The target was acyl-coenzyme A thioesterase THEM4 from Actinomycetes, and the binder was a minibinder of 87 residues. Every structure, contact and outcome described here was computed; nothing was measured, so whether any of these designs binds is unknown.

Target sequence: MTATLPWAGTEHHCFGCSPDNPSGLRLEFTDDGDTLSAEFELDHHYESYPGVVHGGILAVICDETMGNLIVLRLGVPALTTSMRTRYVGVVRVGQPYRCVARAVTGGELVRASAEILDAHGEIVGTATATYKPQRSAA

Starting design: GPRQRMLARDLLGFVDALDPSPQPTPEMRRAVRRLIELAKEVLRDPDVSEADLEAMMDTVAEAYFHPRITDPDEAVAAAEAIRRRYN

Co-folded model of the target and the binder:
Amino acid sequence: MTATLPWAGTEHHCFGCSPDNPSGLRLEFTDDGDTLSAEFELDHHYESYPGVVHGGILAVICDETMGNLIVLRLGVPALTTSMRTRYVGVVRVGQPYRCVARAVTGGELVRASAEILDAHGEIVGTATATYKPQRSAA
Amino acid sequence: GPRQRMLARDLLGFVDALDPSPQPTPEMRRAVRRLIELAKEVLRDPDVSEADLEAMMDTVAEAYFHPRITDPDEAVAAAEAIRRRYN
């Protein structure tokens, strides 16, 4: 099911998900109840070495997928406080991939993970992160 | 100190929220259950270091979130090594 984010219909320029950022990734998310996912296929504008997608762009995709999952579940913004990525395979320009995020809500921080899967379902990268939900003082 | 107490609360909150049942193999389910126990044992020591709290958190999170690329025996052994520092 396509996820509708709380800021849908407002003007914003998030690099990861805003449809209005001409330099951004324009990610769209699918919510299956347990996970949030985004499919992506990037062109050469996002490469590091020729034909290889930049690891920093992959970190953005992981951060966006984990963070938006938390926002959808908690109903408030959540700020990344830490993130670690591991790249165990290569993400290539012009090939389809999927980022899948999970989260565990407990305590004041939320811990989350993301996995980047190739077309065969093999893990080519992972992320683990913590988020601080931005609850109002009241 | 204050940061140590915050990390301890975070680790406790995290492990209390874990459910091992969706893990893909019986070996990983047992490992996650054992990791939860080890984390709670470490938390009994009010003097547990910030570094060991962070290491325990990372060990549990890696096993829980990434079972397809985590060796369950290695994860438990790493957590046991942390636990032994406090006996």

In its modelled complex, the starting design used helix 1, helix 3 and the loops that follow them to cover a patch of target strands and neighboring loops. The center of the contact was largely nonpolar. F65, on helix 3 of the binder, lay against R102, V104, R111, A112 and S113 of the target. F14 on helix 1 rested on V104 and R111, while L18, in the loop after that helix, and Y64 on helix 3 also touched V104. M57 on helix 3 covered part of R111. Charged pairs flanked this center, with binder D58 facing target R84 and binder E62 facing target R86. In the loop after helix 3, H66 hydrogen-bonded to E115 and T128 and also touched T126, while R68 hydrogen-bonded to the backbone of G121 and lay along I123.

Each variant below was built on the current lead, meaning the best predicted design up to that point, and was compared with it.

The first variant carried L18F, in the loop after helix 1. It was a far poorer predicted binder than the starting design, which remained the current lead. L18 had made a compact nonpolar contact with V104 of the target. With phenylalanine there, the model did not settle on a reliable placement, so its contacts cannot be read. One possible reason is that the larger ring did not fit where leucine had.

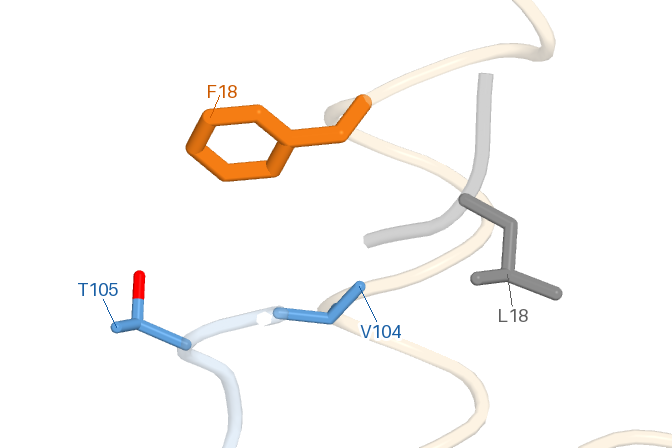
L18F on the binder, with the variant laid onto the earlier design's pose: old side chain gray, new one orange, and target residues V104 and T105 blue. These views use one predicted model apiece and draw its polar contacts as dashes; the text counts only contacts that most of the models share.

The next mutation was H66Y, in the loop after helix 3. It was predicted to impair binding severely, and the lead was kept. H66 had combined hydrogen bonds to target residues E115 and T128 with contact against E115 and T126. The model gave no trustworthy placement for the tyrosine variant, so the contacts do not show what went wrong. Tyrosine is larger than histidine and has different polar chemistry, and either difference may have mattered.

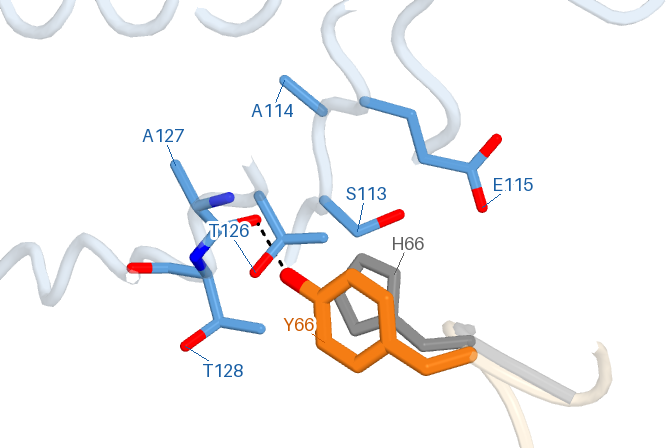
H66Y on the binder, shown with target residues S113, A114, E115, T126, A127 and T128.

M6F changed a residue near the start of helix 1. The variant was much more likely to bind, by the model, and became the current lead. M6 had made no steady contact with the target, whereas F6 lay against E108 and L109 in a target loop. Nearby, R9 of the binder now touched E108 and formed a salt bridge with it, and D10 also came up against E108. The likely reason is that a large aromatic side chain gave this end of the helix a nonpolar hold on L109, with the new charged contact perhaps adding to it.

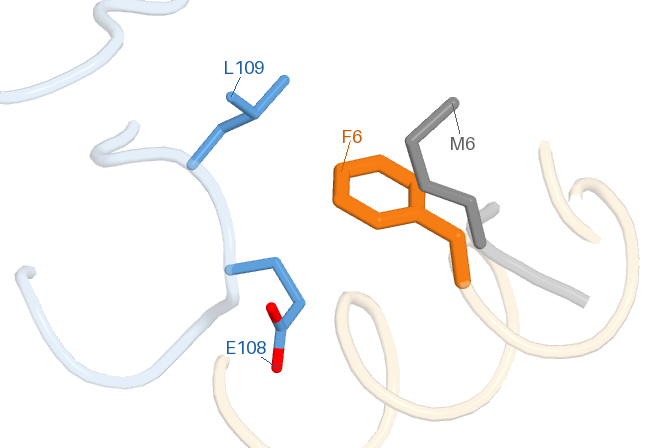
M6F on the binder, shown with target residues E108 and L109.

With F6 in place, M57A shortened a side chain on helix 3. This was expected to help, and the variant replaced the lead. M57 had rested on R111 of the target, and A57 kept only a marginal contact there. Other binder residues gained contacts: D10 with L109, E62 through a salt bridge with R86, and I69 with T126. The long methionine was evidently not needed in the model, and the smaller alanine may have let the surrounding residues settle better.

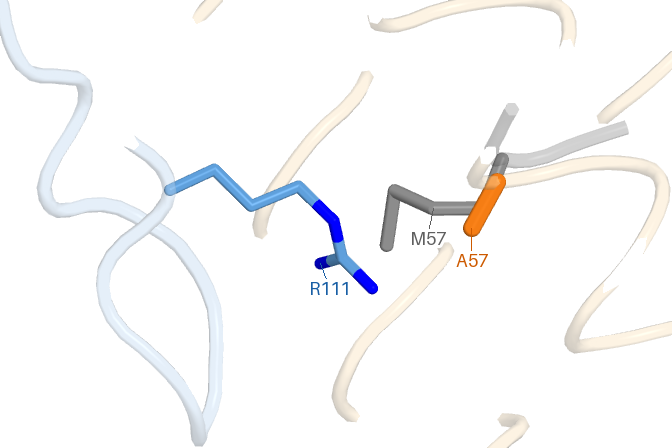
M57A on the binder, shown with target residue R111.

F14M, in helix 1, exchanged an aromatic side chain for a flexible nonpolar one. The result was a far poorer predicted binder, and the lead stayed as it was. Like F14, M14 still lay against V104 and R111 of the target. Binder residue D58 even gained a salt bridge with R111, and F65 a contact with R102. The contact list therefore does not explain the loss, though it is consistent with a preference for a rigid aromatic ring at this position.

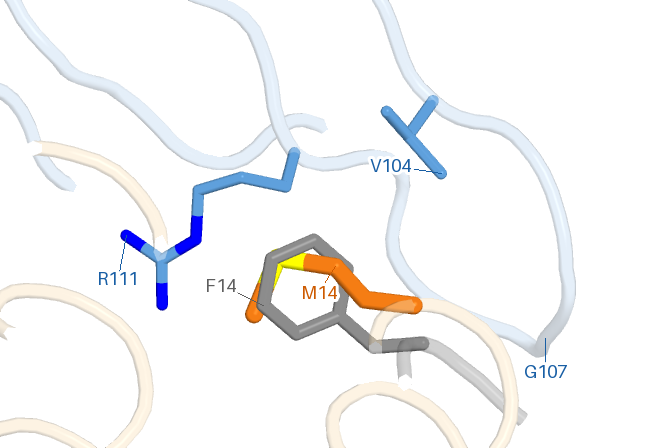
F14M on the binder, shown with target residues V104, G107 and R111.

R68E reversed a charge in the loop after helix 3. The variant was less likely to bind, by the model, and was not carried forward. R68 had hydrogen-bonded to the backbone of G121 and lain along I123. E68 lost both contacts and brought its negative charge close to that of E115 on the target. Repulsion between the like charges, on top of the lost contacts, probably accounts for the drop.

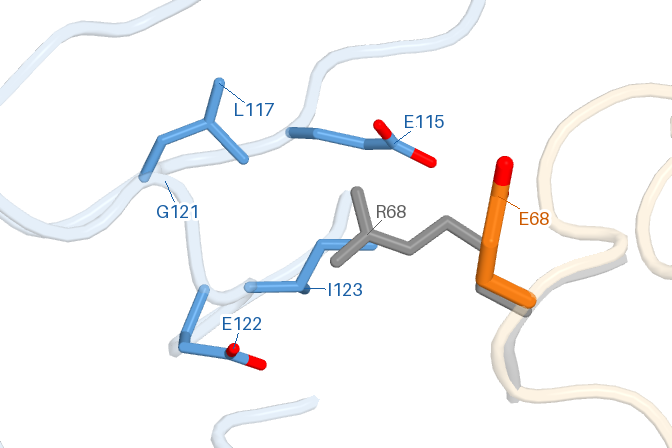
R68E on the binder, shown with target residues E115, L117, G121, E122 and I123.

H66Y was then tried again, this time on the lead carrying F6 and A57. It was once more predicted to impair binding severely, and the lead held. Here the model did place the tyrosine. Y66 touched S113, E115 and T126 of the target and hydrogen-bonded to the backbone of A114 and A127. It lost the histidine's hydrogen bonds to E115 and T128, however. Elsewhere on the binder, E62 lost its hydrogen bond to T128 and I69 its contact with T126. The new backbone bonds apparently did not make up for the polar contacts that histidine had supplied.

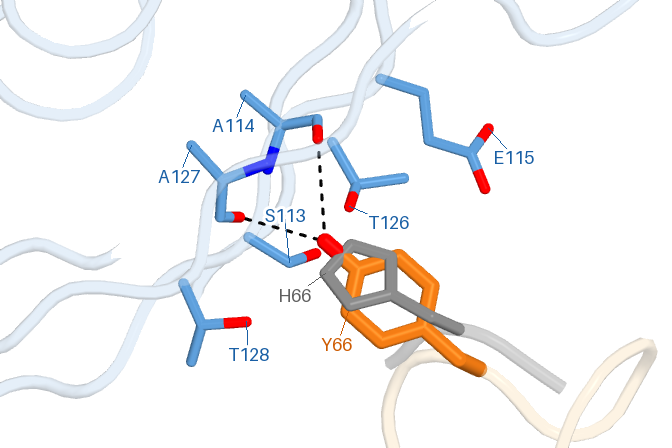
H66Y on the binder in the later lead, shown with target residues S113, A114, E115, T126, A127 and T128.

R68D placed a shorter acid at the same loop position as the earlier R68E. It was a far poorer predicted binder, so R68 was retained. D68 made no steady contact with the target, giving up both the hydrogen bond to the G121 backbone and the contact with I123. E62 and I69 of the binder also lost contacts, with T128 and T126 respectively. A short, negatively charged side chain probably could not replace arginine's long, positively charged one.

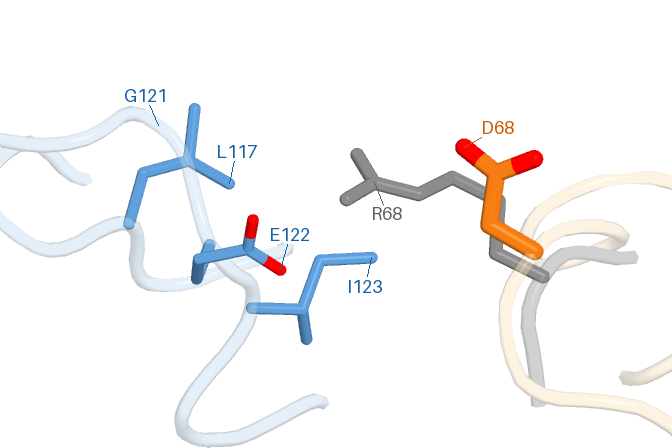
R68D on the binder, shown with target residues L117, G121, E122 and I123.

E62N removed a negative charge from helix 3. Predicted binding was essentially unchanged, and the lead was kept. E62 had formed salt bridges with R84 and R86 of the target and a hydrogen bond to T128, while N62 had only marginal contact with R86 and T128. I69 also lost its contact with T126, although F65 gained one with R102. Losing such prominent charged contacts at so little cost suggests that they contributed little in the model.

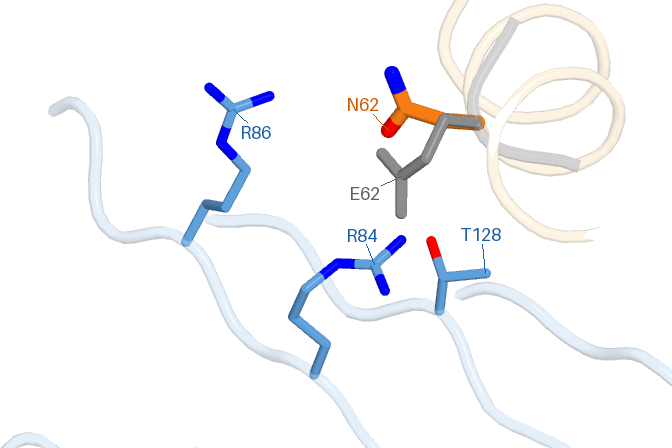
E62N on the binder, shown with target residues R84, R86 and T128.

I69V trimmed a nonpolar side chain in the loop after helix 3. The variant was a better predicted binder and became the current lead. I69 had rested on T126 of the target, whereas V69 lay against I123. Its neighbor E62 lost its salt bridge with R86. A purely nonpolar contact with I123 may have suited valine better than the earlier one with a partly polar threonine.

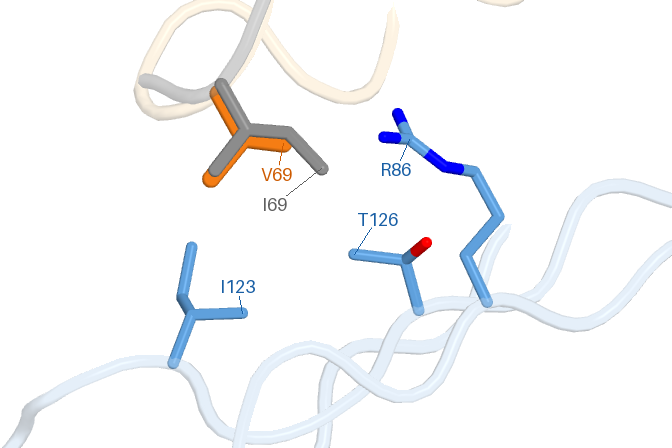
I69V on the binder, shown with target residues R86, I123 and T126.

On this lead, now carrying F6, A57 and V69, F14E put a negative charge on helix 1. It was predicted to impair binding severely and was set aside. F14 had covered V104 and R111 of the target. The model gave no dependable placement for E14, so its contacts are unknown. A charged side chain is a poor match for nonpolar V104, and the proximity of R111 evidently did not compensate.

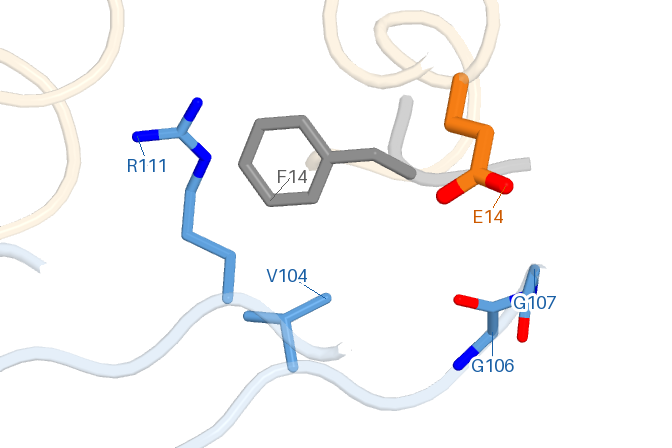
F14E on the binder, shown with target residues V104, G106, G107 and R111.

F65Y added a single hydroxyl group to the ring at the center of helix 3's contact. The variant was much less likely to bind, by the model, and F65 stayed. Y65 kept the contacts with V104, R111, A112 and S113 of the target, added one with R102, and hydrogen-bonded to the backbone of V104 and R111. By contact list alone it looked richer, so the list does not explain the loss. A plausible cause is the cost of placing a polar group in a tightly packed, mostly nonpolar spot.

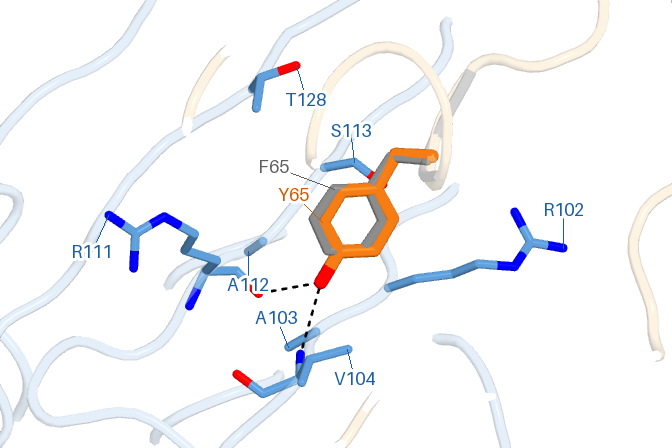
F65Y on the binder, shown with target residues R102, A103, V104, R111, A112, S113 and T128.

L18N returned to the loop after helix 1, replacing leucine with a polar residue. It was a far poorer predicted binder, and the lead was unchanged. N18 lost the contact with V104 of the target. At the other end of helix 1, R9 and D10 lost their contacts with E108, and gains by L11 at R111 and E62 at R86 did not offset this. Asparagine is simply too polar to replace leucine well against a valine.

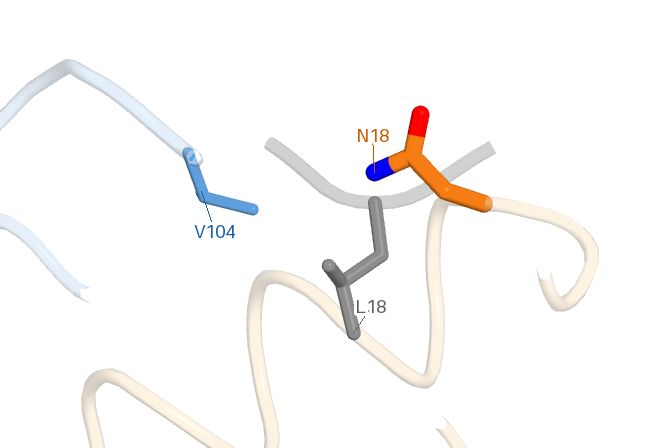
L18N on the binder, shown with target residue V104.

F14Y kept an aromatic ring on helix 1 but gave it a hydroxyl group. The change was expected to hurt, and F14 was retained. Y14 touched the same target residues as before, V104 and R111, so the contacts do not account for the result. The added polar group may have been unwelcome beside V104.

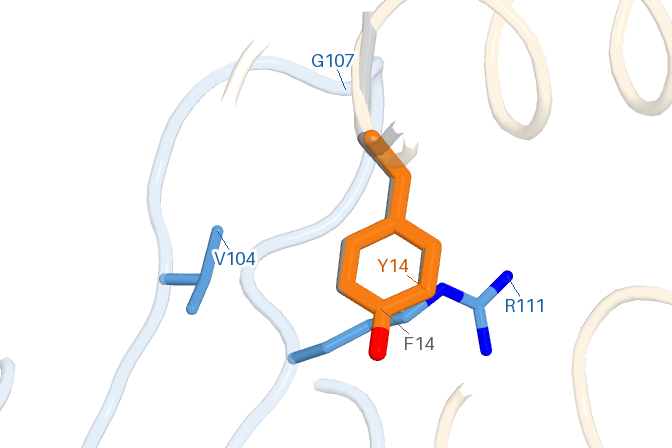
F14Y on the binder, shown with target residues V104, G107 and R111.

A61S made a small polar change on helix 3. It left predicted binding about level, and the lead was kept. Both A61 and S61 only grazed R111 and T128 of the target, while F65 picked up contacts with R102 and A103. So small a change at so light a contact would be expected to matter little.

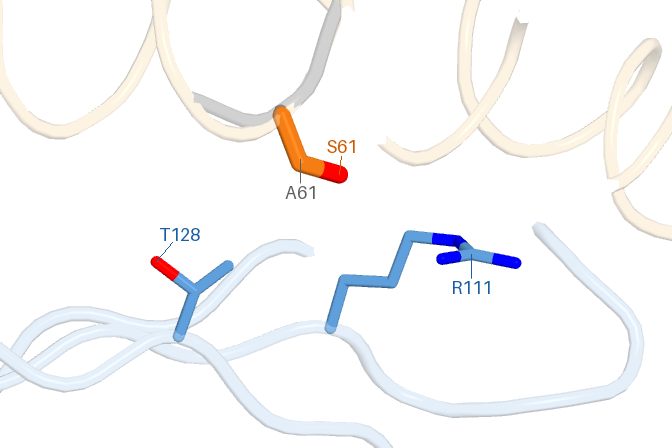
A61S on the binder, shown with target residues R111 and T128.

E62D shortened the acid on helix 3 while preserving its charge. The variant was neither a better nor a poorer predicted binder to any clear degree, and E62 remained. In the lead, E62 hydrogen-bonded to T128 of the target. D62 kept that bond and added salt bridges with R84 and R86, yet gained nothing overall. Those salt bridges, exposed to water, may have been worth little.

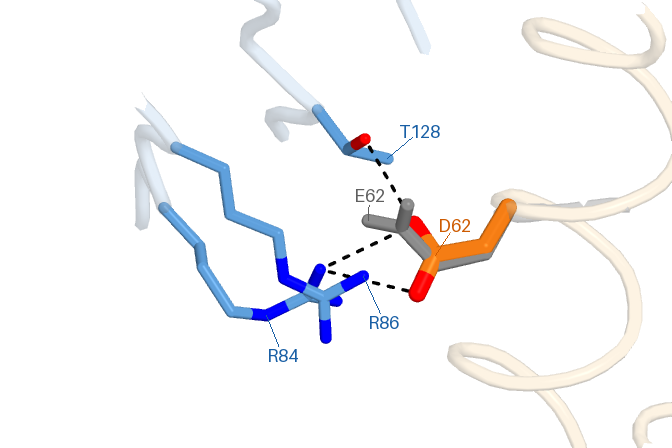
E62D on the binder, shown with target residues R84, R86 and T128.

The best design overall was therefore the lead carrying M6F, M57A and I69V, a far better predicted binder than the starting design.

Final design: GPRQRFLARDLLGFVDALDPSPQPTPEMRRAVRRLIELAKEVLRDPDVSEADLEAMADTVAEAYFHPRVTDPDEAVAAAEAIRRRYN

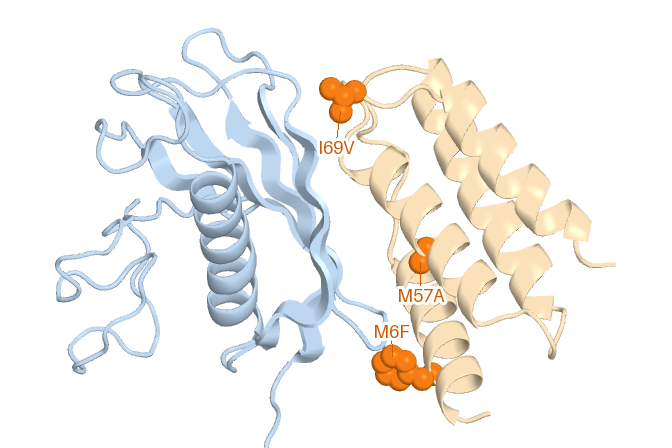
The whole final complex, with the target in pale blue, the binder in pale orange, and the side chains that differ from the start as orange spheres.

Taken together, the predictions favored a binder that sets a nonpolar core against V104 and R111 of the target and surrounds it with selected polar contacts. Position 14 called for phenylalanine: methionine, glutamate and tyrosine all did worse, tyrosine less severely than the other two. Position 65 also favored phenylalanine over tyrosine, even though tyrosine added hydrogen bonds. Position 18 favored leucine over both a larger ring and a polar side chain. At position 6, a large aromatic residue reaching E108 and L109 brought the one large predicted gain. In the loop after helix 3, histidine at 66 outperformed tyrosine in two backgrounds, and arginine at 68 outperformed both acids, which fits a region where the target presents E115 and E122. Small nonpolar residues served well at 57 and 69. Position 62 tolerated asparagine and aspartate, so extra salt bridges with R84 and R86 were not a dependable route to improvement. The changes to avoid were polar or charged groups facing V104, negative charge near E115, and the assumption that more contacts mean stronger predicted binding.